# A nanobody against a dinitrogenase iron-molybdenum cofactor biosynthesis protein

This site asks a binder to handle two kinds of chemistry at close quarters. A helix on the target, a dinitrogenase iron-molybdenum cofactor biosynthesis protein from Calditrichota, displays arginine, glutamate and lysine beside a nonpolar patch of methionine and leucine. A binder has to cover that patch while leaving the nearby charges either paired or open to water.

Target sequence: MKIAFSVYGNSWDEQVDIRFGRAKGFFVVDSDTEQTEYLDNRAHIDSKQNAGIETARMLVDHGIQVLITGKVGPKAGKILREADVRIFGGIGYESIREAYQMFKKGLLVEQKELL

Starting nanobody (VHH): DVQLVESGGGLVQAGGSLRLSCAASGFTFSRYSMYWGRQAPGKGREWVSGISARGTMKAYASSVKGRFTISRDNAKNTLYLQMNNLKPEDTALYYCVKDDPPSGYNSNTPSLDEYWGQGTQVTVSS

Folding the sequences together gives this model.
Amino acid sequence: MKIAFSVYGNSWDEQVDIRFGRAKGFFVVDSDTEQTEYLDNRAHIDSKQNAGIETARMLVDHGIQVLITGKVGPKAGKILREADVRIFGGIGYESIREAYQMFKKGLLVEQKELL
Amino acid sequence: DVQLVESGGGLVQAGGSLRLSCAASGFTFSRYSMYWGRQAPGKGREWVSGISARGTMKAYASSVKGRFTISRDNAKNTLYLQMNNLKPEDTALYYCVKDDPPSGYNSNTPSLDEYWGQGTQVTVSS
Repeated sequence: MKIAFSVYGNSWDEQVDIRFGRAKGFFVVDSDTEQTEYLDNRAHIDSKQNAGIETARMLVDHGIQVLITGKVGPKAGKILREADVRIFGGIGYESIREAYQMFKKGLLVEQKELL
Repeated sequence: DVQLVESGGGLVQAGGSLRLSCAASGFTFSRYSMYWGRQAPGKGREWVSGISARGTMKAYASSVKGRFTISRDNAKNTLYLQMNNLKPEDTALYYCVKDDPPSGYNSNTPSLDEYWGQGTQVTVSS
């Protein structure tokens, strides 16, 4: 499955970014192949009103099935959940690798609220 | 040599509390995420809780959230699990678990192996 992390940079040891719509990019792993890619989000971070919406649409169009990020606003959350994207929360200084391991172990909390 | 020594298990009545400890040695404890796993009689192993190397991210299985608290003391090389409001279904052998980088580990290595301790028994009577 395709798993996206909001991130400050493109490596397994970079930090998960608690921002969603204003994160500079998304680290994507295919959990079946463990191949990775990076989605540049910088075009959306300057949108004062629609950053989260445009970011959510990009992730849906890319076939993302799981999103690991901080809090997602209600409009972006609706877009993601209507596309069956499951959203999980992480906070603090964890690396993408640590967040990925905790997700694989079933230990991350799913964000089910639209707000 | 990596060693993980769990302690603090025992027999407790439902609703009671226990605090598990895991003394770690043979590696730089503060550099690794740590986990608690458990195995109930006749069941497979399941994950209970995890904590990041710095202690800034703590995670829990849904069955224990709000009742169990993971913590670590990096100065003492010790992992803890505070278990409150224990239920009979919490009866299991509880293991301290370390992420174990495979041979050839680098920044592009996505998966880690796991090193499991011997375990400490927790038995919750109804």

All structures and outcomes here are computed rather than measured, with each predicted complex judged at its interface. Residues are numbered sequentially along each chain, without an antibody numbering scheme.

In the starting model, binder residues Y35, W47, M57 and A59 together cover target M102, K105 and L107. Binder S33 and the backbone of A53 hydrogen-bond to target E98, while CDR3 reaches target W12, E34, R97, Q101 and K104 and forms a salt bridge with K105. Each mutant is made from, and compared with, the incumbent, the best design so far.

## CDR2 beside target M102 and L107

The binder mutations G50->L in CDR2 and N108->Q in CDR3 are together predicted to weaken binding greatly. In the incumbent, G50 only grazes target M102 and L107, and N108 lies at the fringe of target W12 and R97. The mutant cannot be placed reliably on the target, so its new contacts are unknown. Leucine may need room that glycine does not, but the two mutations cannot be separated here.

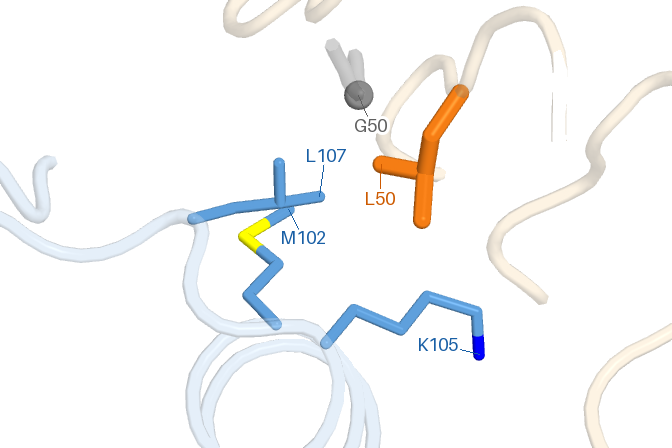
G50->L near target M102, K105 and L107, with the old side chain in gray, the new one in orange and target residues in blue. Each close-up shows one of several predicted models, with close polar atoms joined by dashes; the text goes by what most predictions agree on, which may be fewer bonds.

A59->L, in CDR2, ranks worse. Alanine rests against target L107 alone, whereas leucine also reaches M102 and L108. Elsewhere, binder D99 gains a salt bridge to target K105, and binder N108 a backbone hydrogen bond to target W12. However, framework W47 loses target L107, and binder S111 loses its bond to target K104. The larger side chain may win its extra contact by disturbing the fit of its neighbors.

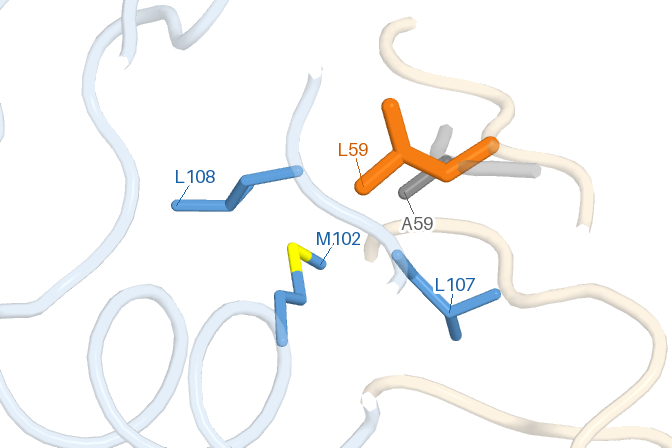
A59->L with target M102, L107 and L108.

With G50->S alone, the modelled interface deteriorates sharply. Glycine's glancing contact with target M102 and L107 gives way to a complex with no dependable arrangement. Since even serine is costly, position 50 probably has no room for a side chain, or needs a backbone shape that glycine allows. Either would also fit the earlier leucine mutant.

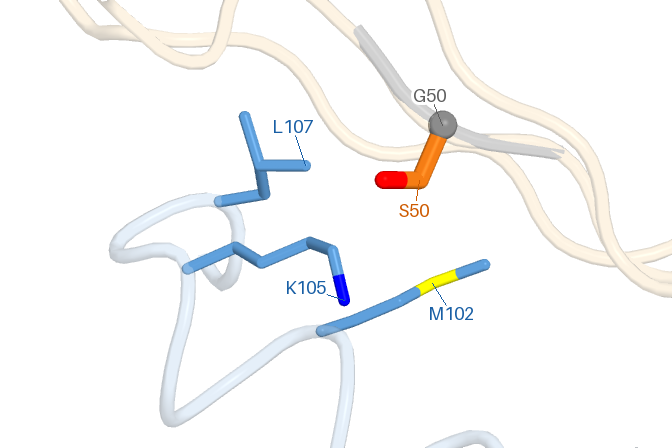
G50->S laid onto the incumbent's pose, near target M102, K105 and L107.

## The polar contacts at target R97 and E98

N106->S, in CDR3, leaves predicted binding about the same. Asparagine only brushes target R97, while the serine mutant forms a backbone hydrogen bond to it. Binder T56 and D99 also pick up target E94 and K105, respectively. In exchange, binder P110 loses its contact with target E34 and its bond to Q101, and binder S111 lets go of E34. The gains and losses appear to cancel, and the mutation is not carried forward.

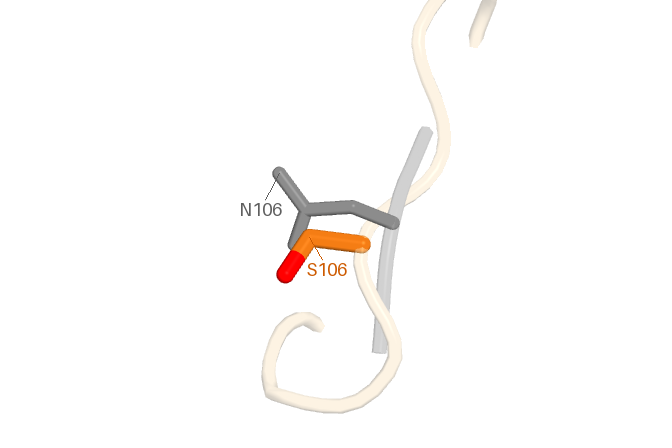
N106->S, with no target residue close enough to be drawn.

Combining A53->H in CDR2 with T109->D in CDR3 is computed to be strongly unfavorable. Both original residues make backbone hydrogen bonds, A53 to target E98 and T109 to target R97, and the mutant has no trustworthy binding geometry. An aspartate near arginine might seem attractive, but a charge pays off only when it is positioned to pair. Histidine's bulk could equally be responsible.

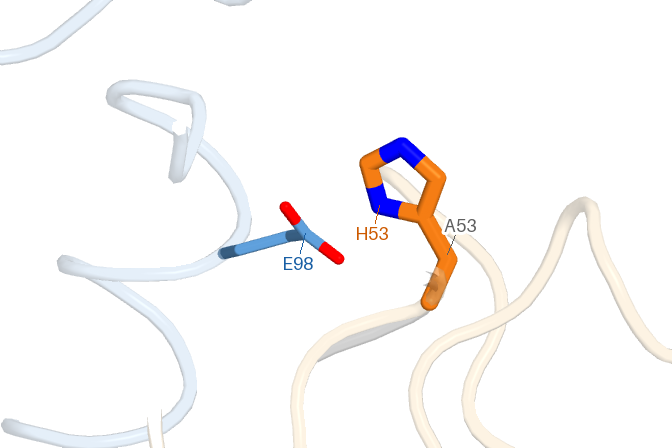
A53->H overlaid on the incumbent's pose, beside target E98.

## CDR1 on the helix and CDR3 near target E34

Y35->M, in CDR1, ranks far worse. The tyrosine lies against target M102, K105 and L107, and with methionine the prediction settles on no convincing complex. Methionine is nonpolar but flexible, which suggests that hydrophobicity alone cannot replace a broad, rigid ring here.

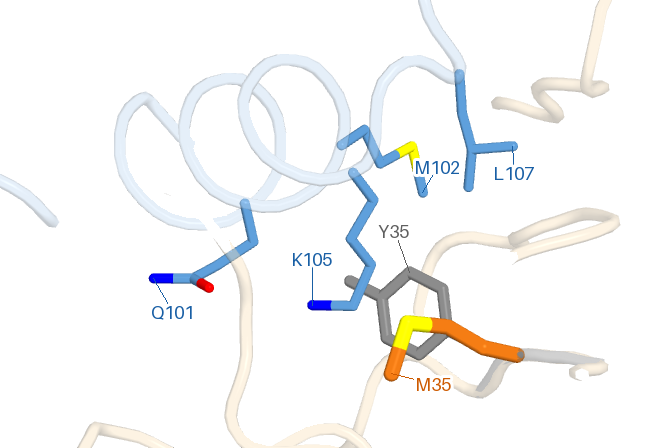
Y35->M superimposed on the incumbent's pose, with target Q101, M102, K105 and L107.

The pair S33->T in CDR1 and S111->G in CDR3 is predicted to weaken binding. Threonine keeps the hydrogen bond to target E98. Glycine gives up serine's bonds to target E34 and K104 and makes a backbone bond to Q101, while binder P110 loses its own bond to that residue. Binder Y105 also leaves target R97, and binder S103 comes against target E98. Losing the hydroxyl at 111 is a plausible cause, though the added methyl at 33 may contribute.

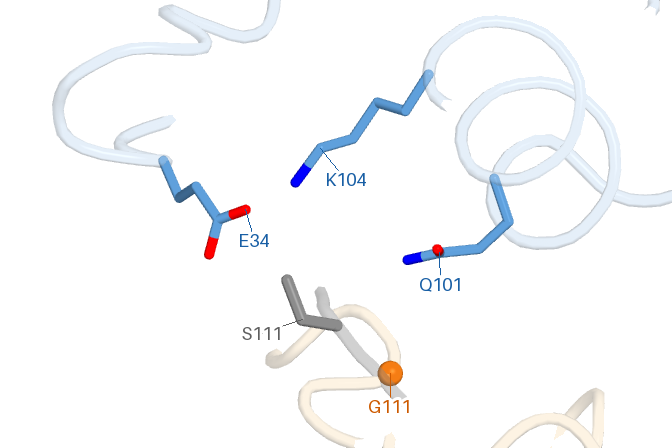
S111->G with target E34, Q101 and K104.

When Y35->I accompanies P110->N in CDR3, the modelled interface deteriorates severely. The mutant lacks both the ring over target M102, K105 and L107 and the proline that nestles against target W12 and E34, and its placement is too uncertain to interpret. Isoleucine is shorter than tyrosine, and asparagine restrains a loop less than proline does, so either could account for the loss.

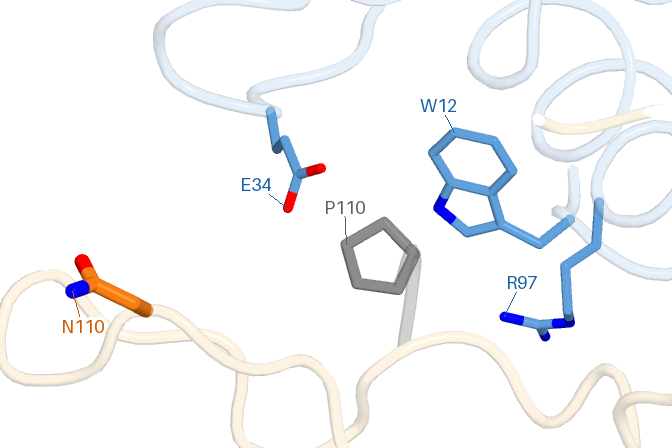
P110->N laid onto the incumbent's pose, near target W12, E34 and R97.

Y35->D on its own is computed to be highly unfavorable. Although the tyrosine it replaces touches target K105, the aspartate yields no credible complex in which to look for a salt bridge. A short, charged side chain probably covers M102 and L107 poorly and is costly to remove from water. The starting design remains the incumbent.

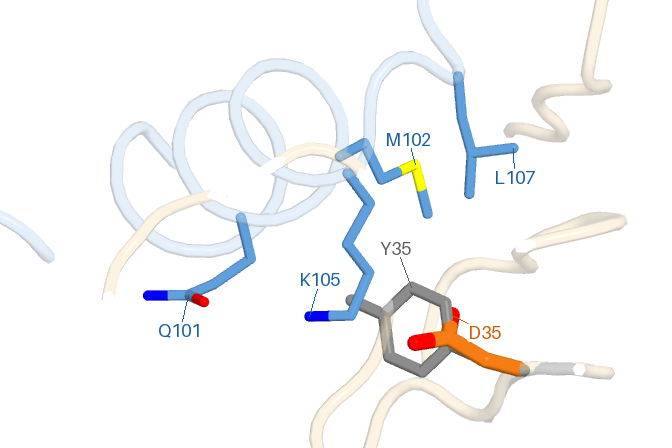
Y35->D overlaid on the incumbent's pose, with target Q101, M102, K105 and L107.

## The side chains surrounding target M102

A59->V in CDR2 and T109->S in CDR3 are together predicted to strengthen binding. Valine keeps alanine's contact with target L107 and adds M102, while serine preserves the backbone hydrogen bond to target R97. Binder Y105 loses its contacts with R97, and binder S111 its bond to target K104, so these seem dispensable. Unlike leucine at 59, valine leaves binder W47 against L107. An intermediate size may therefore fit best, although the benefit cannot be assigned to either mutation alone. Both pass into the new incumbent.

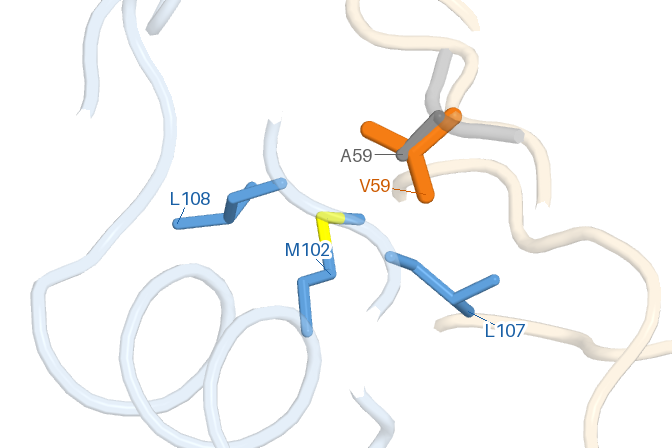
A59->V with target M102, L107 and L108.

Y35->Q ranks far worse than this incumbent. The tyrosine still covers target M102, K105 and L107, whereas the glutamine mutant finds no well-defined position on the target. Glutamine is uncharged and can form hydrogen bonds, but those properties apparently do not make up for the ring.

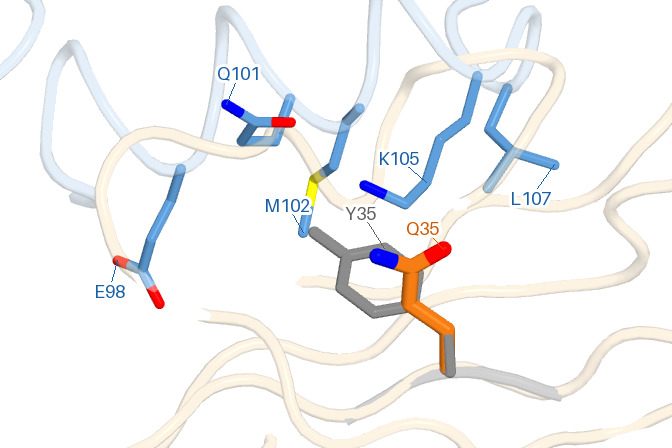
Y35->Q superimposed on the incumbent's pose, with target E98, Q101, M102, K105 and L107.

With M57->L in CDR2, the modelled interface improves. In the incumbent, methionine touches target I91, E94 and M102. Leucine gives up I91, stays against E94 and M102, and adds a backbone hydrogen bond to E94. Binder L112 also settles against target R97. The shorter, branched side chain may seat CDR2 better for hydrogen bonding while keeping M102 covered. This mutation is kept, so the incumbent now carries L57, V59 and S109.

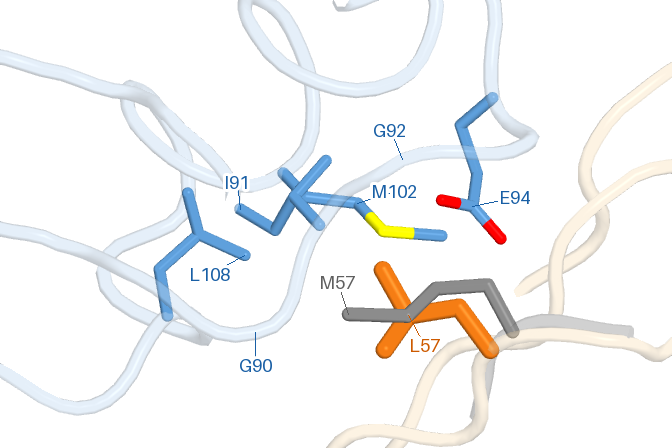
M57->L with target G90, I91, G92, E94, M102 and L108.

## CDR1 near target K105 and CDR3 near target W12

Making Y32->H and Y35->F together in CDR1 is computed to be roughly neutral. Position 32 has no consistent target contact as either tyrosine or histidine. Phenylalanine at 35 lies against target M102, K105 and L107, as tyrosine does, which points to the ring as the useful part of that residue. Neither mutation is adopted.

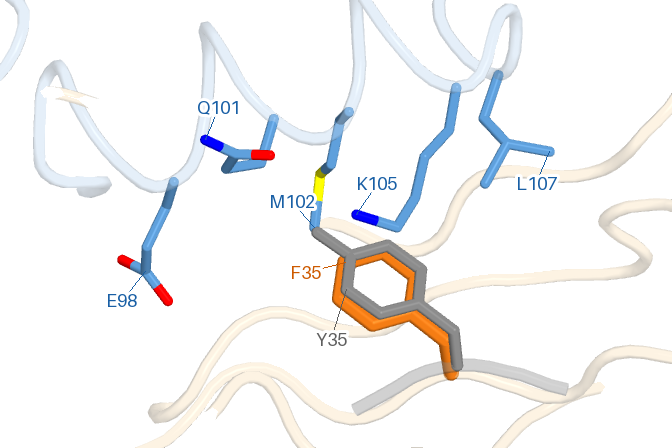
Y35->F with target E98, Q101, M102, K105 and L107.

Y35->I paired with P110->Y is predicted to weaken binding drastically. In the incumbent, P110 fits against target W12, E34 and Y100 and makes a backbone hydrogen bond to Q101. The mutant gives no reliable model of the complex. Tyrosine may be too large for the proline's place, but both mutants at 110 also remove the ring at 35, so neither shows whether the proline itself is needed.

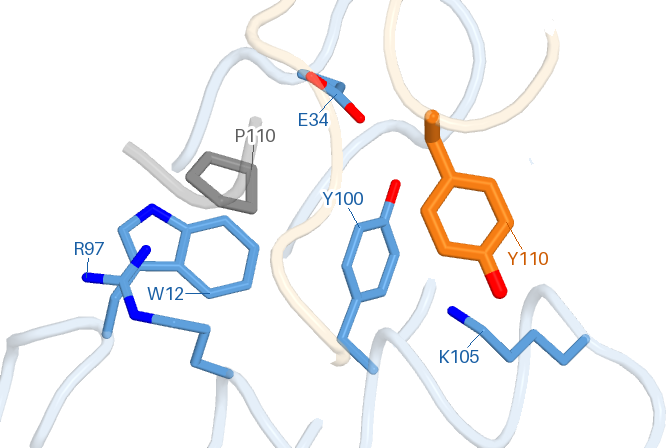
P110->Y laid onto the incumbent's pose, near target W12, E34, R97, Y100 and K105.

Y35->F alone ranks about level with the incumbent. The ring again keeps its contacts with target M102, K105 and L107, although the salt bridge from binder E114 to K105 is lost. Set beside the methionine, aspartate and glutamine mutants, this suggests that the aromatic surface matters and the hydroxyl adds little. The incumbent retains tyrosine.

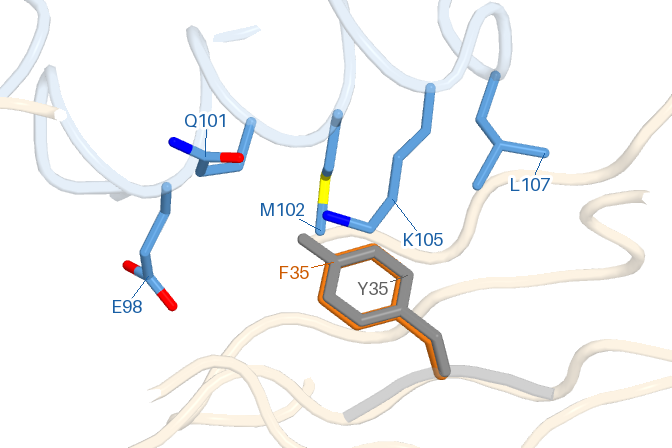
The single mutation Y35->F among target E98, Q101, M102, K105 and L107.

## CDR2 between target E94 and L107

The CDR2 combination of T56->V and V59->A is computed to be unfavorable. Valine at 56 still touches target E94 but lacks the hydroxyl for threonine's hydrogen bond. Alanine at 59 keeps target L107 and loses M102, and binder L112 leaves target R97. Binder S52 and R54 engage E94 through a hydrogen bond and a salt bridge, respectively, apparently without making up the difference. The result fits a preference for valine at 59, but placing a nonpolar group beside the glutamate could also explain it. Neither mutation is kept.

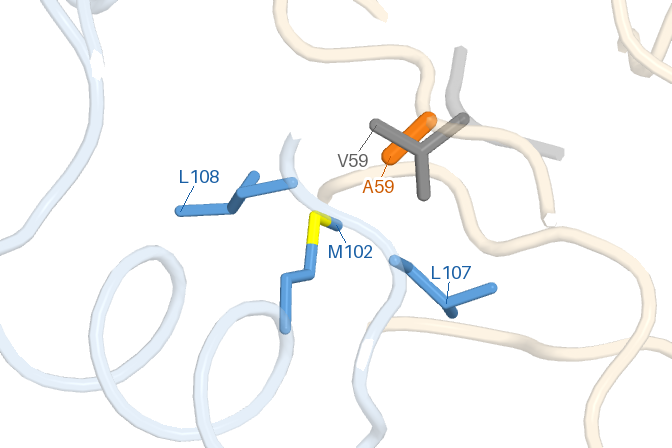
V59->A with target M102, L107 and L108.

## The whole interface

The best design carries M57->L, A59->V and T109->S. It ranks far better than the starting nanobody, though its interface is predicted with only moderate confidence.

Final sequence: DVQLVESGGGLVQAGGSLRLSCAASGFTFSRYSMYWGRQAPGKGREWVSGISARGTLKVYASSVKGRFTISRDNAKNTLYLQMNNLKPEDTALYYCVKDDPPSGYNSNSPSLDEYWGQGTQVTVSS

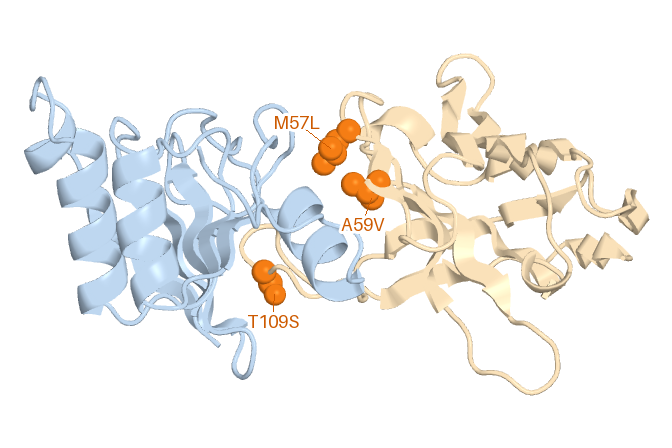
The final complex, with the target in pale blue, the binder in pale orange and the side chains that differ from the start as orange spheres.

The predictions favor closely fitted nonpolar cover over target M102 and L107. The clearest preference is for an aromatic ring at binder position 35, where tyrosine and phenylalanine serve about equally and methionine, aspartate and glutamine are each strongly disfavored. Leucine is favored over methionine at 57. Valine appears to suit 59, although its effect is never isolated, and leucine there ranks below alanine despite touching more of the target. Position 50 is best left as glycine.

Around this patch, the favored model gives the target's charges polar partners. Binder S33, T56 and S111 offer hydroxyls to target E98, E94 and E34, respectively, and the acidic binder residues D99 and E114 pair with target K105. Binder S107 and S109 hold target R97 through backbone hydrogen bonds, while binder P110 sits against target W12 and Y100. These roles rest mostly on modelled contacts and paired mutations, and some of the bonds can be traded at little predicted cost. The predictions thus favor keeping the rim polar, and argue most clearly against removing the ring at 35, adding a side chain at 50 or overfilling position 59.